# Antibody Fv substitutions at the surface of a DNA ligase BRCT domain

The binder covered a varied surface on the BRCT domain of DNA ligase 2 from Deinococcus deserti: a short loop, the charged helix that follows it, and a neighbouring patch rich in leucine, proline and valine. All structures and binding outcomes described here were predicted from modeled complexes, and none was measured.

Target sequence: VRGEQLAGLNFVITGSLSQPRDELKALLEAAGARVTGSVTRKTSYLIAGQDAGSKLDRARELAVPVLDEAALGTLLHQRGVQLPGVQAS

Starting Fv: VH: EVQLVESGGGLVQPGGSLKLSCAASGFTFSDYSMNWVRQAPGKGLEWVARIEKPEDDYDTYYADSVKDRFTISRDDSKNTAYLQMNNLKTEDTAVYYCARLIVTRGNKKSYWGQGTLVTVSS VL: QTVVTQEPSLTVSPGGTVTLTCGSSTGAIRPFNSVNWVQQKPGQAPRGLIGSFFLLVSGTPARFSGSLLGGKAALTLSGVQPEDEAEYYCLLYHGNLYVFGGGTKLTVL

Predicted complex (target, then binder):
Amino acid sequence: VRGEQLAGLNFVITGSLSQPRDELKALLEAAGARVTGSVTRKTSYLIAGQDAGSKLDRARELAVPVLDEAALGTLLHQRGVQLPGVQAS
Amino acid sequence: EVQLVESGGGLVQPGGSLKLSCAASGFTFSDYSMNWVRQAPGKGLEWVARIEKPEDDYDTYYADSVKDRFTISRDDSKNTAYLQMNNLKTEDTAVYYCARLIVTRGNKKSYWGQGTLVTVSS
Amino acid sequence: QTVVTQEPSLTVSPGGTVTLTCGSSTGAIRPFNSVNWVQQKPGQAPRGLIGSFFLLVSGTPARFSGSLLGGKAALTLSGVQPEDEAEYYCLLYHGNLYVFGGGTKLTVL
């Protein structure tokens, strides 16, 4: 069942992250986001891991906000997207 | 029914070459990255290589033990992944599995082939 | 060079509970890290049990669960059955590379 925590948000993923892109893409889509391969003016955020390439340059050209992994984690928390296996305090 | 069927294993001398194939069926092959994993006799599993899907520009990654000797590739029109193994060494002797490792909420399936044996021996 | 460490062997009685752990030389495993668990019975191909975010692979019995425990990945079997006797590998992801642990041989006595 698809959630709506990220409804209306469009992401592009680039660079090296703590998980494979397929897994991150599936997480975001299950929460209602769109994930595409190219940065456009409709892109809400570029998620940039290590060694991000030309997509980072494109995001800067189009003034698309860039998130590193820590910032992505903050966004997910703020939107109520829980990562399974983490015990609540 | 999802199937992954490896082929191309056999006996080869050190310094030789082999090309392994992994024929996939029962799922949309172009939606998934593909992996090769090997297991030497009596040993544990060792990840060998990964090739990304077309959306991710077919990016490839290799374990240090095989880098510059092995090349992973795919032909999405044939639903097949390949592992070209060059300059083979006796330590490359193993059963080679292809695997689809990604598991998601929308597709909670992970698949392994039955493996193909590569023996590198004089 | 990432080293992934698992208990070499563990023993559990039928109906018992056992937890297998998986640690990474790169540091604590965090919720955003990818962790997979794979089962292999003697003479058989490996089989996925648990994927990232601790999702149960289709066909994995509900007695299997994944979690994080003290900076390590953990696989817990509650109500262990004789057919759970197998080797269990964790698979971690770092720097675009996968790395298997050495495997835990689980004996059910």

Numbering runs sequentially along each chain. At the start, the light chain covered the target's S16–P20 loop, reached E23, and lay against the nonpolar patch around L27, L76 and L83–V86. The heavy chain faced the target helix from R21 to A26.

## Heavy-chain E to L at position 55, light-chain S to R at position 34

This pair scored far below the starting design. Heavy-chain E55 had formed a salt bridge with target K25, while light-chain S34 had hydrogen-bonded to target E23 and the S18 backbone. The variant could not be placed reliably. Leucine cannot form the bridge and arginine may have crowded the loop, but their effects were not separated.

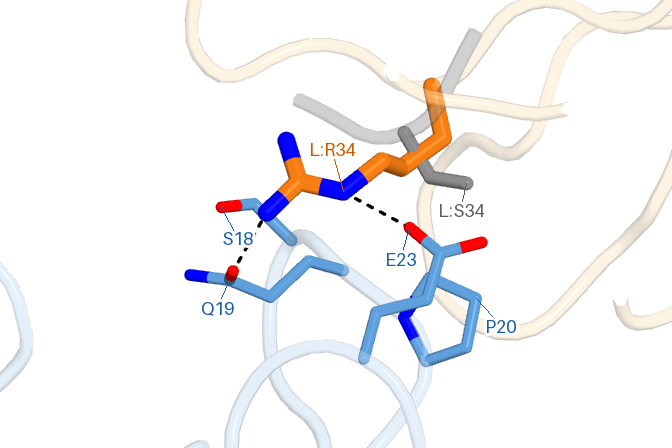
Light-chain S to R at position 34 beside target S18, Q19, P20 and E23, with the old side chain gray, the new one orange and target residues blue. Here and below, any dashes link polar atoms that lie close in one sampled model; only those that persist from model to model count as bonds in the text.

## Heavy-chain I to N at position 102

Predicted binding was about the same with asparagine, and isoleucine was retained. In CDR-H3, I102 had rested against target P20, D22 and E23, whereas N102 only grazed the two acids. New contacts elsewhere, including hydrogen bonds from light-chain N33 and S52 to target Q19, may have compensated.

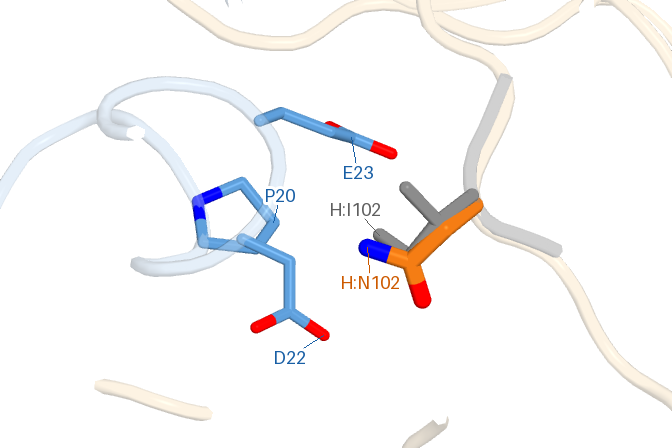
Heavy-chain I to N at position 102, with target P20, D22 and E23.

## Light-chain Y to A at position 93

The alanine design was far less likely to bind, by the model. In CDR-L3, Y93 had lain across target S18, Q19 and P20, and without it no dependable binding arrangement emerged. A methyl group probably covered too little of the loop.

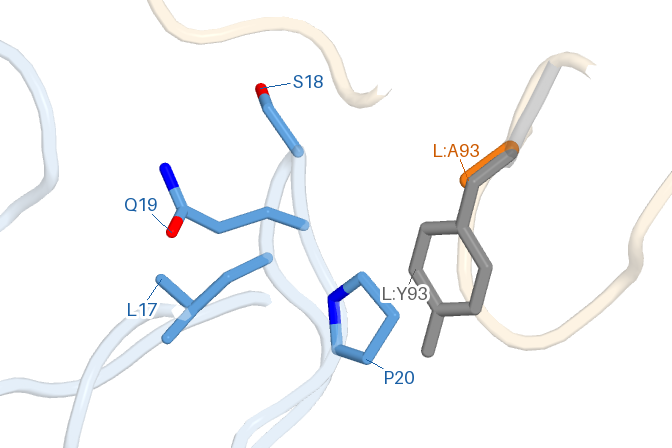
Light-chain Y to A at position 93, overlaid on the earlier pose beside target L17–P20.

## Light-chain P to I at position 31 and F to W at position 32

Together, these CDR-L1 substitutions outperformed the start in silico, giving a new working design. I31 kept proline's contact with target V86 and added L83. W32, like phenylalanine, touched target E69, L72, L76 and L83 and made a backbone hydrogen bond to Q19. Fuller coverage of the nonpolar patch may have helped, though neither substitution was tested alone.

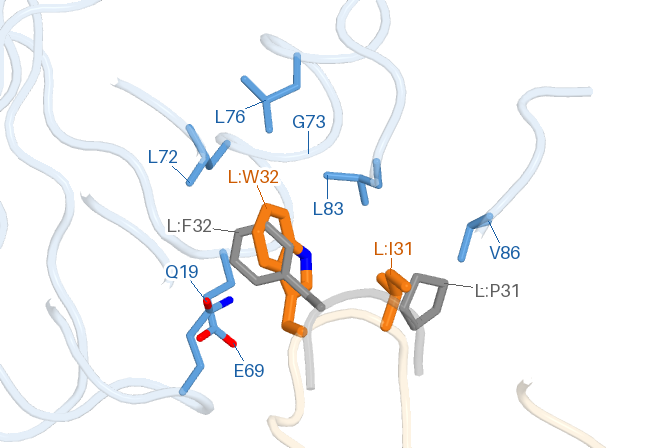
Light-chain P to I at position 31 and F to W at position 32, with target Q19, E69, L72, L76, L83 and V86.

## Heavy-chain D to E at position 56 and T to F at position 104

This design scored far below the working design. Heavy-chain E56 lost aspartate's salt bridge with target R21 yet stayed near the negative D22, plausibly leaving repulsion without the offsetting attraction. Heavy-chain F104 touched target A26 as threonine had, and light-chain W32 added target G73. Either substitution could have caused the decline.

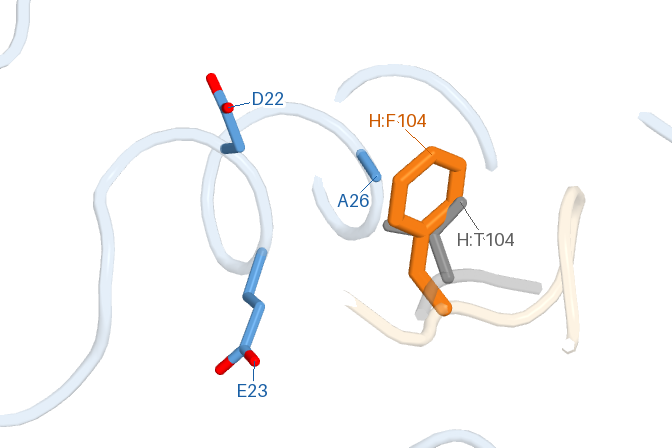
Heavy-chain T to F at position 104, with target D22, E23 and A26.

## Light-chain Y to N at position 93

Asparagine here made predicted binding much weaker. Where tyrosine had covered target S18–P20, the model now found no convincing placement. A small polar amide appeared to be a poor replacement for the broad ring.

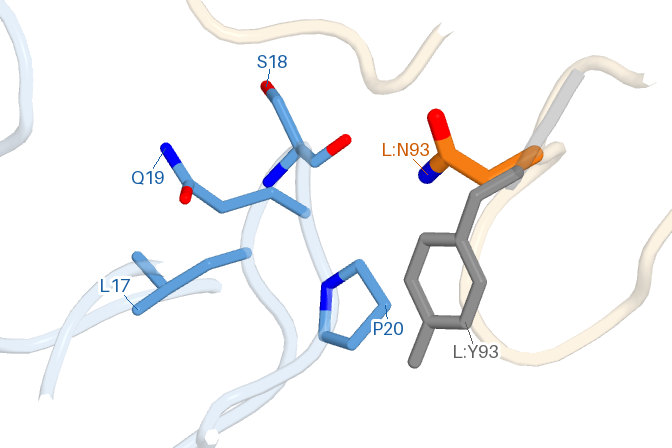
Light-chain Y to N at position 93, overlaid on the earlier pose beside target L17–P20.

## Heavy-chain I to E at position 102 and R to P at position 105

The pair greatly underperformed the working design in silico. Heavy-chain E102 kept contact with target E23, lost P20 and brought a negative charge close to D22. Heavy-chain P105 touched target P84, as arginine had. Charge repulsion was a likely cost, although proline may also have constrained CDR-H3.

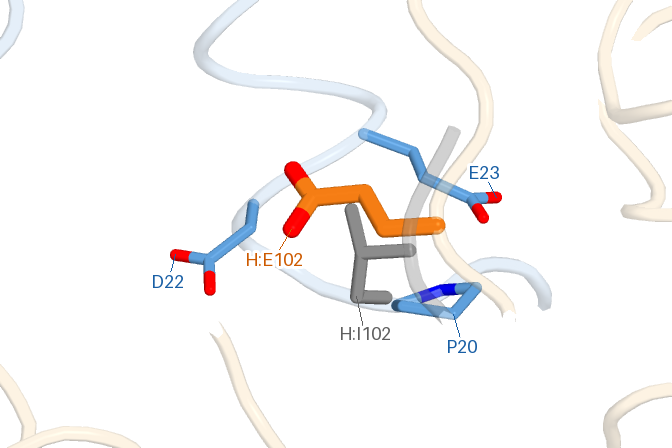
Heavy-chain I to E at position 102, with target P20, D22 and E23.

## Heavy-chain K to N at position 53, light-chain W to F at position 32

Predicted binding was weaker with these two substitutions. Heavy-chain K53 had formed a salt bridge with target D22, but N53 made no lasting contact. Light-chain F32 kept its backbone bond to target Q19 and touched L72, G73 and L76, giving up E69 and L83. Losses on either chain could have mattered.

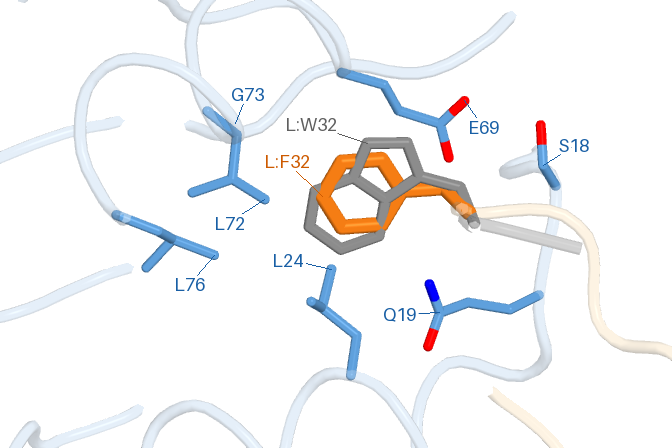
Light-chain W to F at position 32, with target Q19, E69, L72, G73 and L76.

## Light-chain I to P at position 31 and G to K at position 95

By the model, this design was much less likely to bind. Light-chain P31 only brushed target L83 and V86, where isoleucine had packed, and neighbouring W32 lost target L72. Neither residue at position 95 engaged the target consistently. Looser nonpolar packing was a plausible cause, but an indirect effect of lysine remained possible.

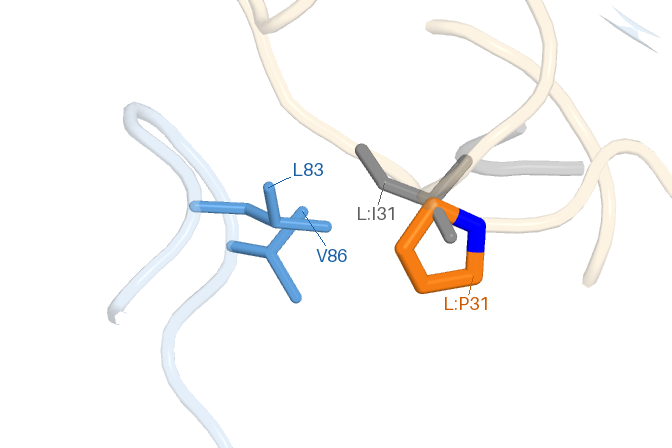
Light-chain I to P at position 31, with target L83 and V86.

## Light-chain S to G at position 34

Glycine scored far below serine. Light-chain S34 had paired backbone to backbone with target S18, touched Q19 and hydrogen-bonded to E23, while the variant's placement was uncertain. Removing the hydroxyl and loosening the backbone may have undone an anchor between the target's loop and helix.

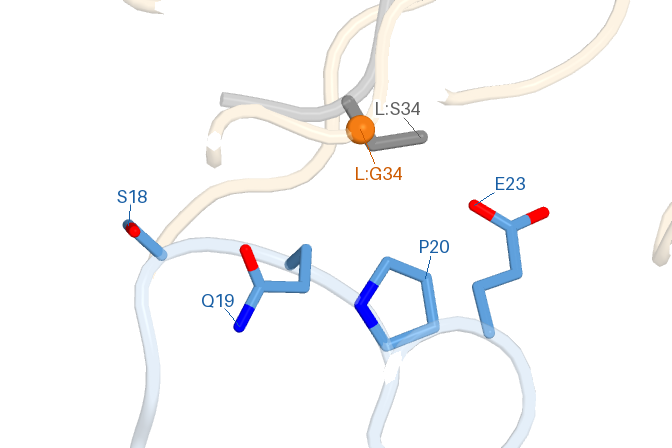
Light-chain S to G at position 34, with target S18, Q19, P20 and E23.

## Light-chain L to S at position 55

Predicted binding became far weaker with serine in this CDR-L2 position. Leucine's contact with target P84 disappeared, as did that of light-chain W32 with target E69. Gains elsewhere, including a hydrogen bond from heavy-chain S33 to target D22, did not compensate. The target's proline ring seemed to favor a nonpolar partner.

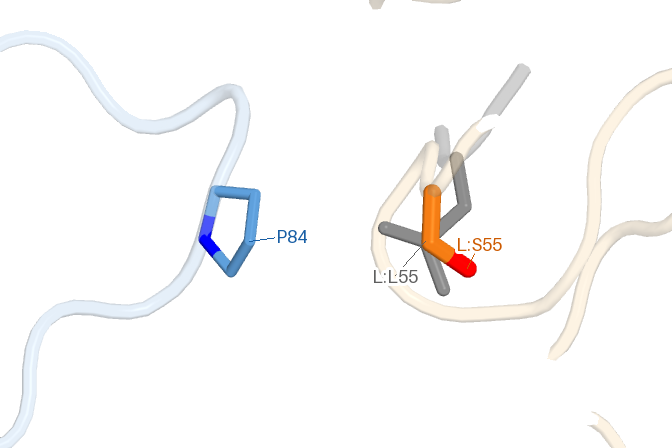
Light-chain L to S at position 55, with target P84.

## Heavy-chain T to V at position 104

Valine underperformed threonine in silico. It kept the contact with target A26 and added E23, while heavy-chain I102 gained target D22 and light-chain W32 lost target E69. Valine has a methyl in place of threonine's hydroxyl, so some polarity may have suited this spot beside the acidic helix face.

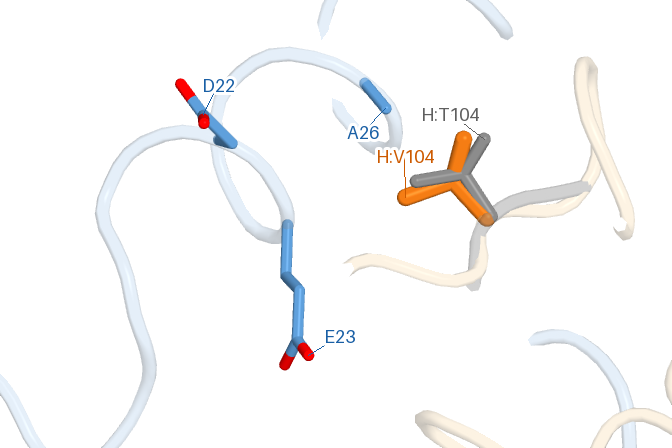
Heavy-chain T to V at position 104, with target D22, E23 and A26.

## Heavy-chain D to Y at position 56

The tyrosine variant scored above the working design and replaced it. In CDR-H2, D56 had formed a salt bridge with target R21 while sitting near the like-charged D22. Y56 packed against both and hydrogen-bonded to D22. Turning a repulsion into a neutral contact apparently outweighed the lost bridge.

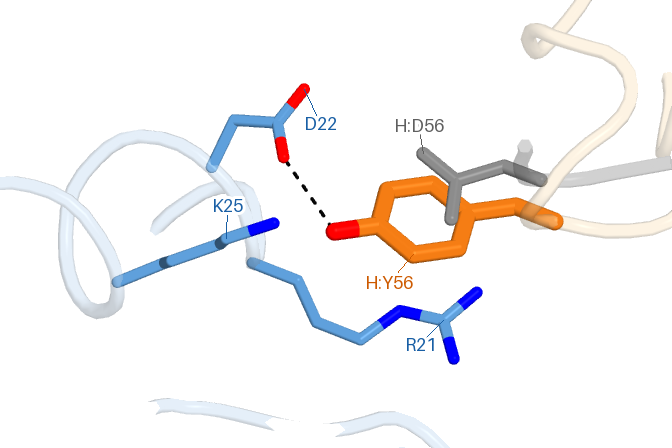
Heavy-chain D to Y at position 56, with target R21, D22 and K25.

## Heavy-chain Y to K at position 56

With lysine, the Fv was far less likely to bind, by the model. Heavy-chain K56 formed a salt bridge with target D22, but tyrosine's packing was gone, along with the bridge from heavy-chain E55 to target K25. Because the target presented both charges here, a neutral ring may have fitted better than either an acid or a base.

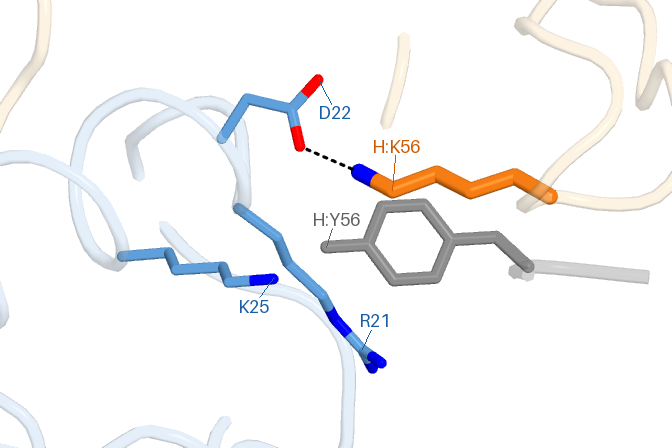
Heavy-chain Y to K at position 56, with target R21, D22 and K25.

## Light-chain W to L at position 32

Leucine gave stronger predicted binding and was carried forward. In the working design, W32 had packed against target E69, L72 and L76. L32 lacked those contacts but regained the backbone hydrogen bond to target Q19. Light-chain F53 also gained target E23, and F54 gained target V86, suggesting that the smaller side chain let CDR-L2 settle closer.

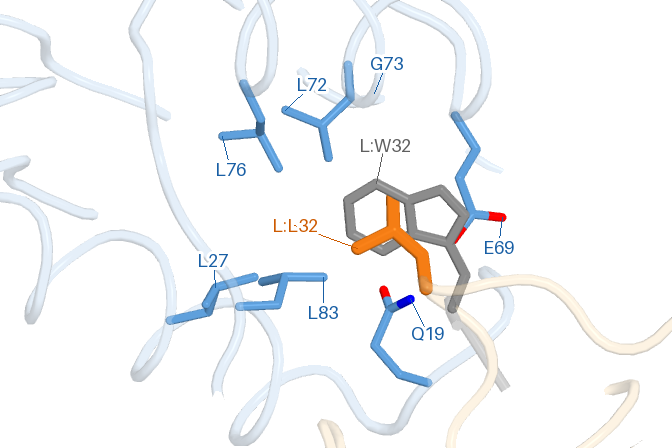
Light-chain W to L at position 32, with target Q19, E69, L72, L76 and L83.

## Light-chain Y to R at position 93

Arginine underperformed tyrosine in silico by a wide margin. It still lay across target S18–P20, but hydrogen bonds were lost from light-chain L32 to target Q19 and from light-chain S34 to target E23. New contacts, including a backbone bond from heavy-chain V103 to target E23, suggested that the interface had shifted into a poorer arrangement.

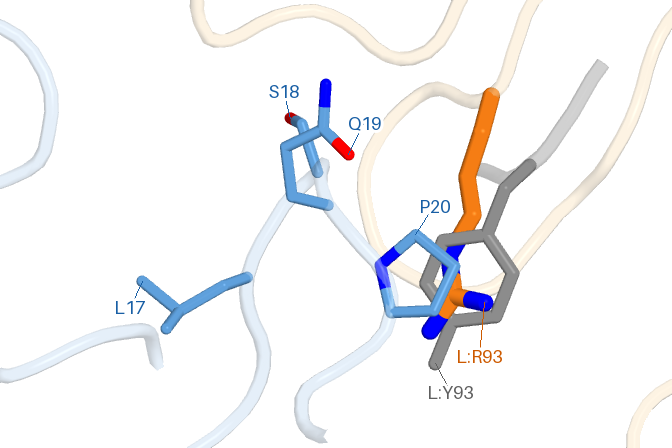
Light-chain Y to R at position 93, with target L17–P20.

## Light-chain L to T at position 32

The threonine design scored far below the working design. The backbone bond to target Q19 survived, although light-chain F53 lost contact with target E23. That small difference did not explain so large a drop.

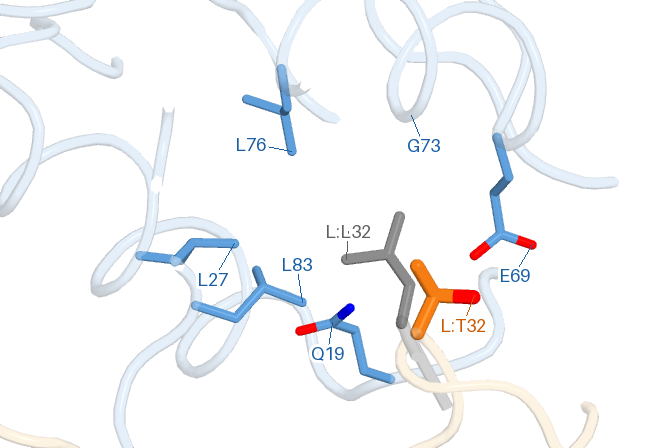
Light-chain L to T at position 32, with target Q19, L27, E69, L76 and L83.

## Heavy-chain T to I at position 104, light-chain S to N at position 52

This combination weakened predicted binding. Heavy-chain I104 touched target E23 as well as A26, while light-chain N52 met E23 without serine's hydrogen bond. Light-chain S34 lost its backbone pairing with target S18, and light-chain F53 lost target E23 and L27. Both substitutions removed a hydroxyl near E23, and either may have contributed.

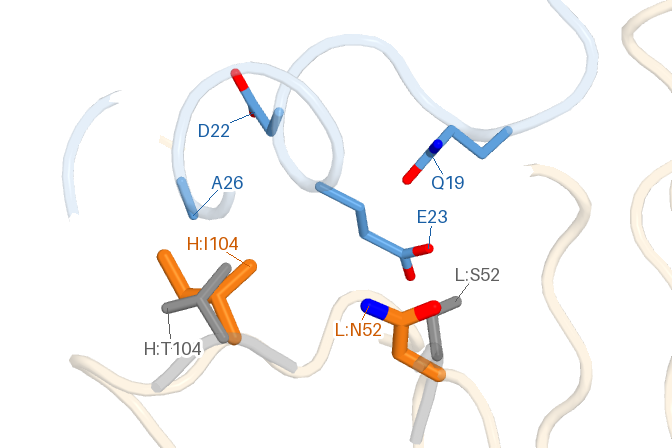
Heavy-chain T to I at position 104 and light-chain S to N at position 52, with target Q19, D22, E23 and A26.

## The final design and the target's preferences

The best design carried heavy-chain D to Y at position 56, light-chain P to I at position 31 and light-chain F to L at position 32. It scored far above the start, and its interface was modeled with confidence.

Final Fv: VH: EVQLVESGGGLVQPGGSLKLSCAASGFTFSDYSMNWVRQAPGKGLEWVARIEKPEYDYDTYYADSVKDRFTISRDDSKNTAYLQMNNLKTEDTAVYYCARLIVTRGNKKSYWGQGTLVTVSS VL: QTVVTQEPSLTVSPGGTVTLTCGSSTGAIRILNSVNWVQQKPGQAPRGLIGSFFLLVSGTPARFSGSLLGGKAALTLSGVQPEDEAEYYCLLYHGNLYVFGGGTKLTVL

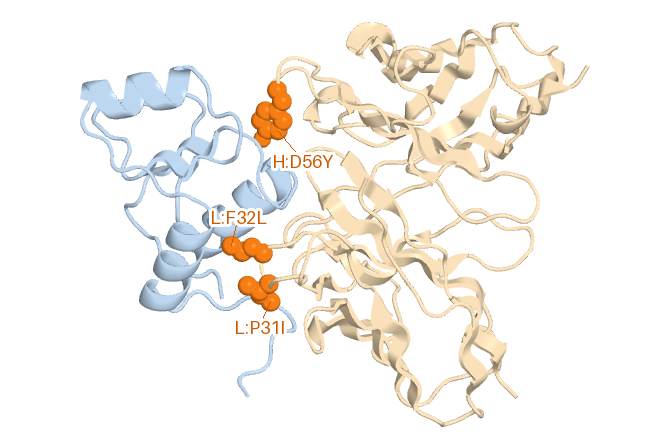
The whole final complex, with the target pale blue, the binder pale orange and side chains that differ from the start as orange spheres.

At the target's S18–P20 loop and E23, the predictions favored the aromatic ring of light-chain Y93 and the small hydrogen-bonding S34, with less direct support for light-chain S52. Around the nonpolar patch, they favored aliphatic light-chain residues: L55 against target P84, leucine over tryptophan or threonine at position 32, and probably I31 against target L83 and V86. Light-chain F53 and F54 added packing but were never varied.

Along the charged helix, the predictions favored neutral heavy-chain Y56 across target R21 and D22, and threonine over valine at heavy-chain position 104. The best design also kept salt bridges from heavy-chain K53 to target D22 and from heavy-chain E55 to target K25, though neither was tested alone. Heavy-chain position 102 tolerated isoleucine or asparagine. By these predictions, the changes to avoid were placing acids near target D22, putting a charge at heavy-chain position 56, removing hydroxyls around target E23, and trimming the side chains that covered target P20 and P84.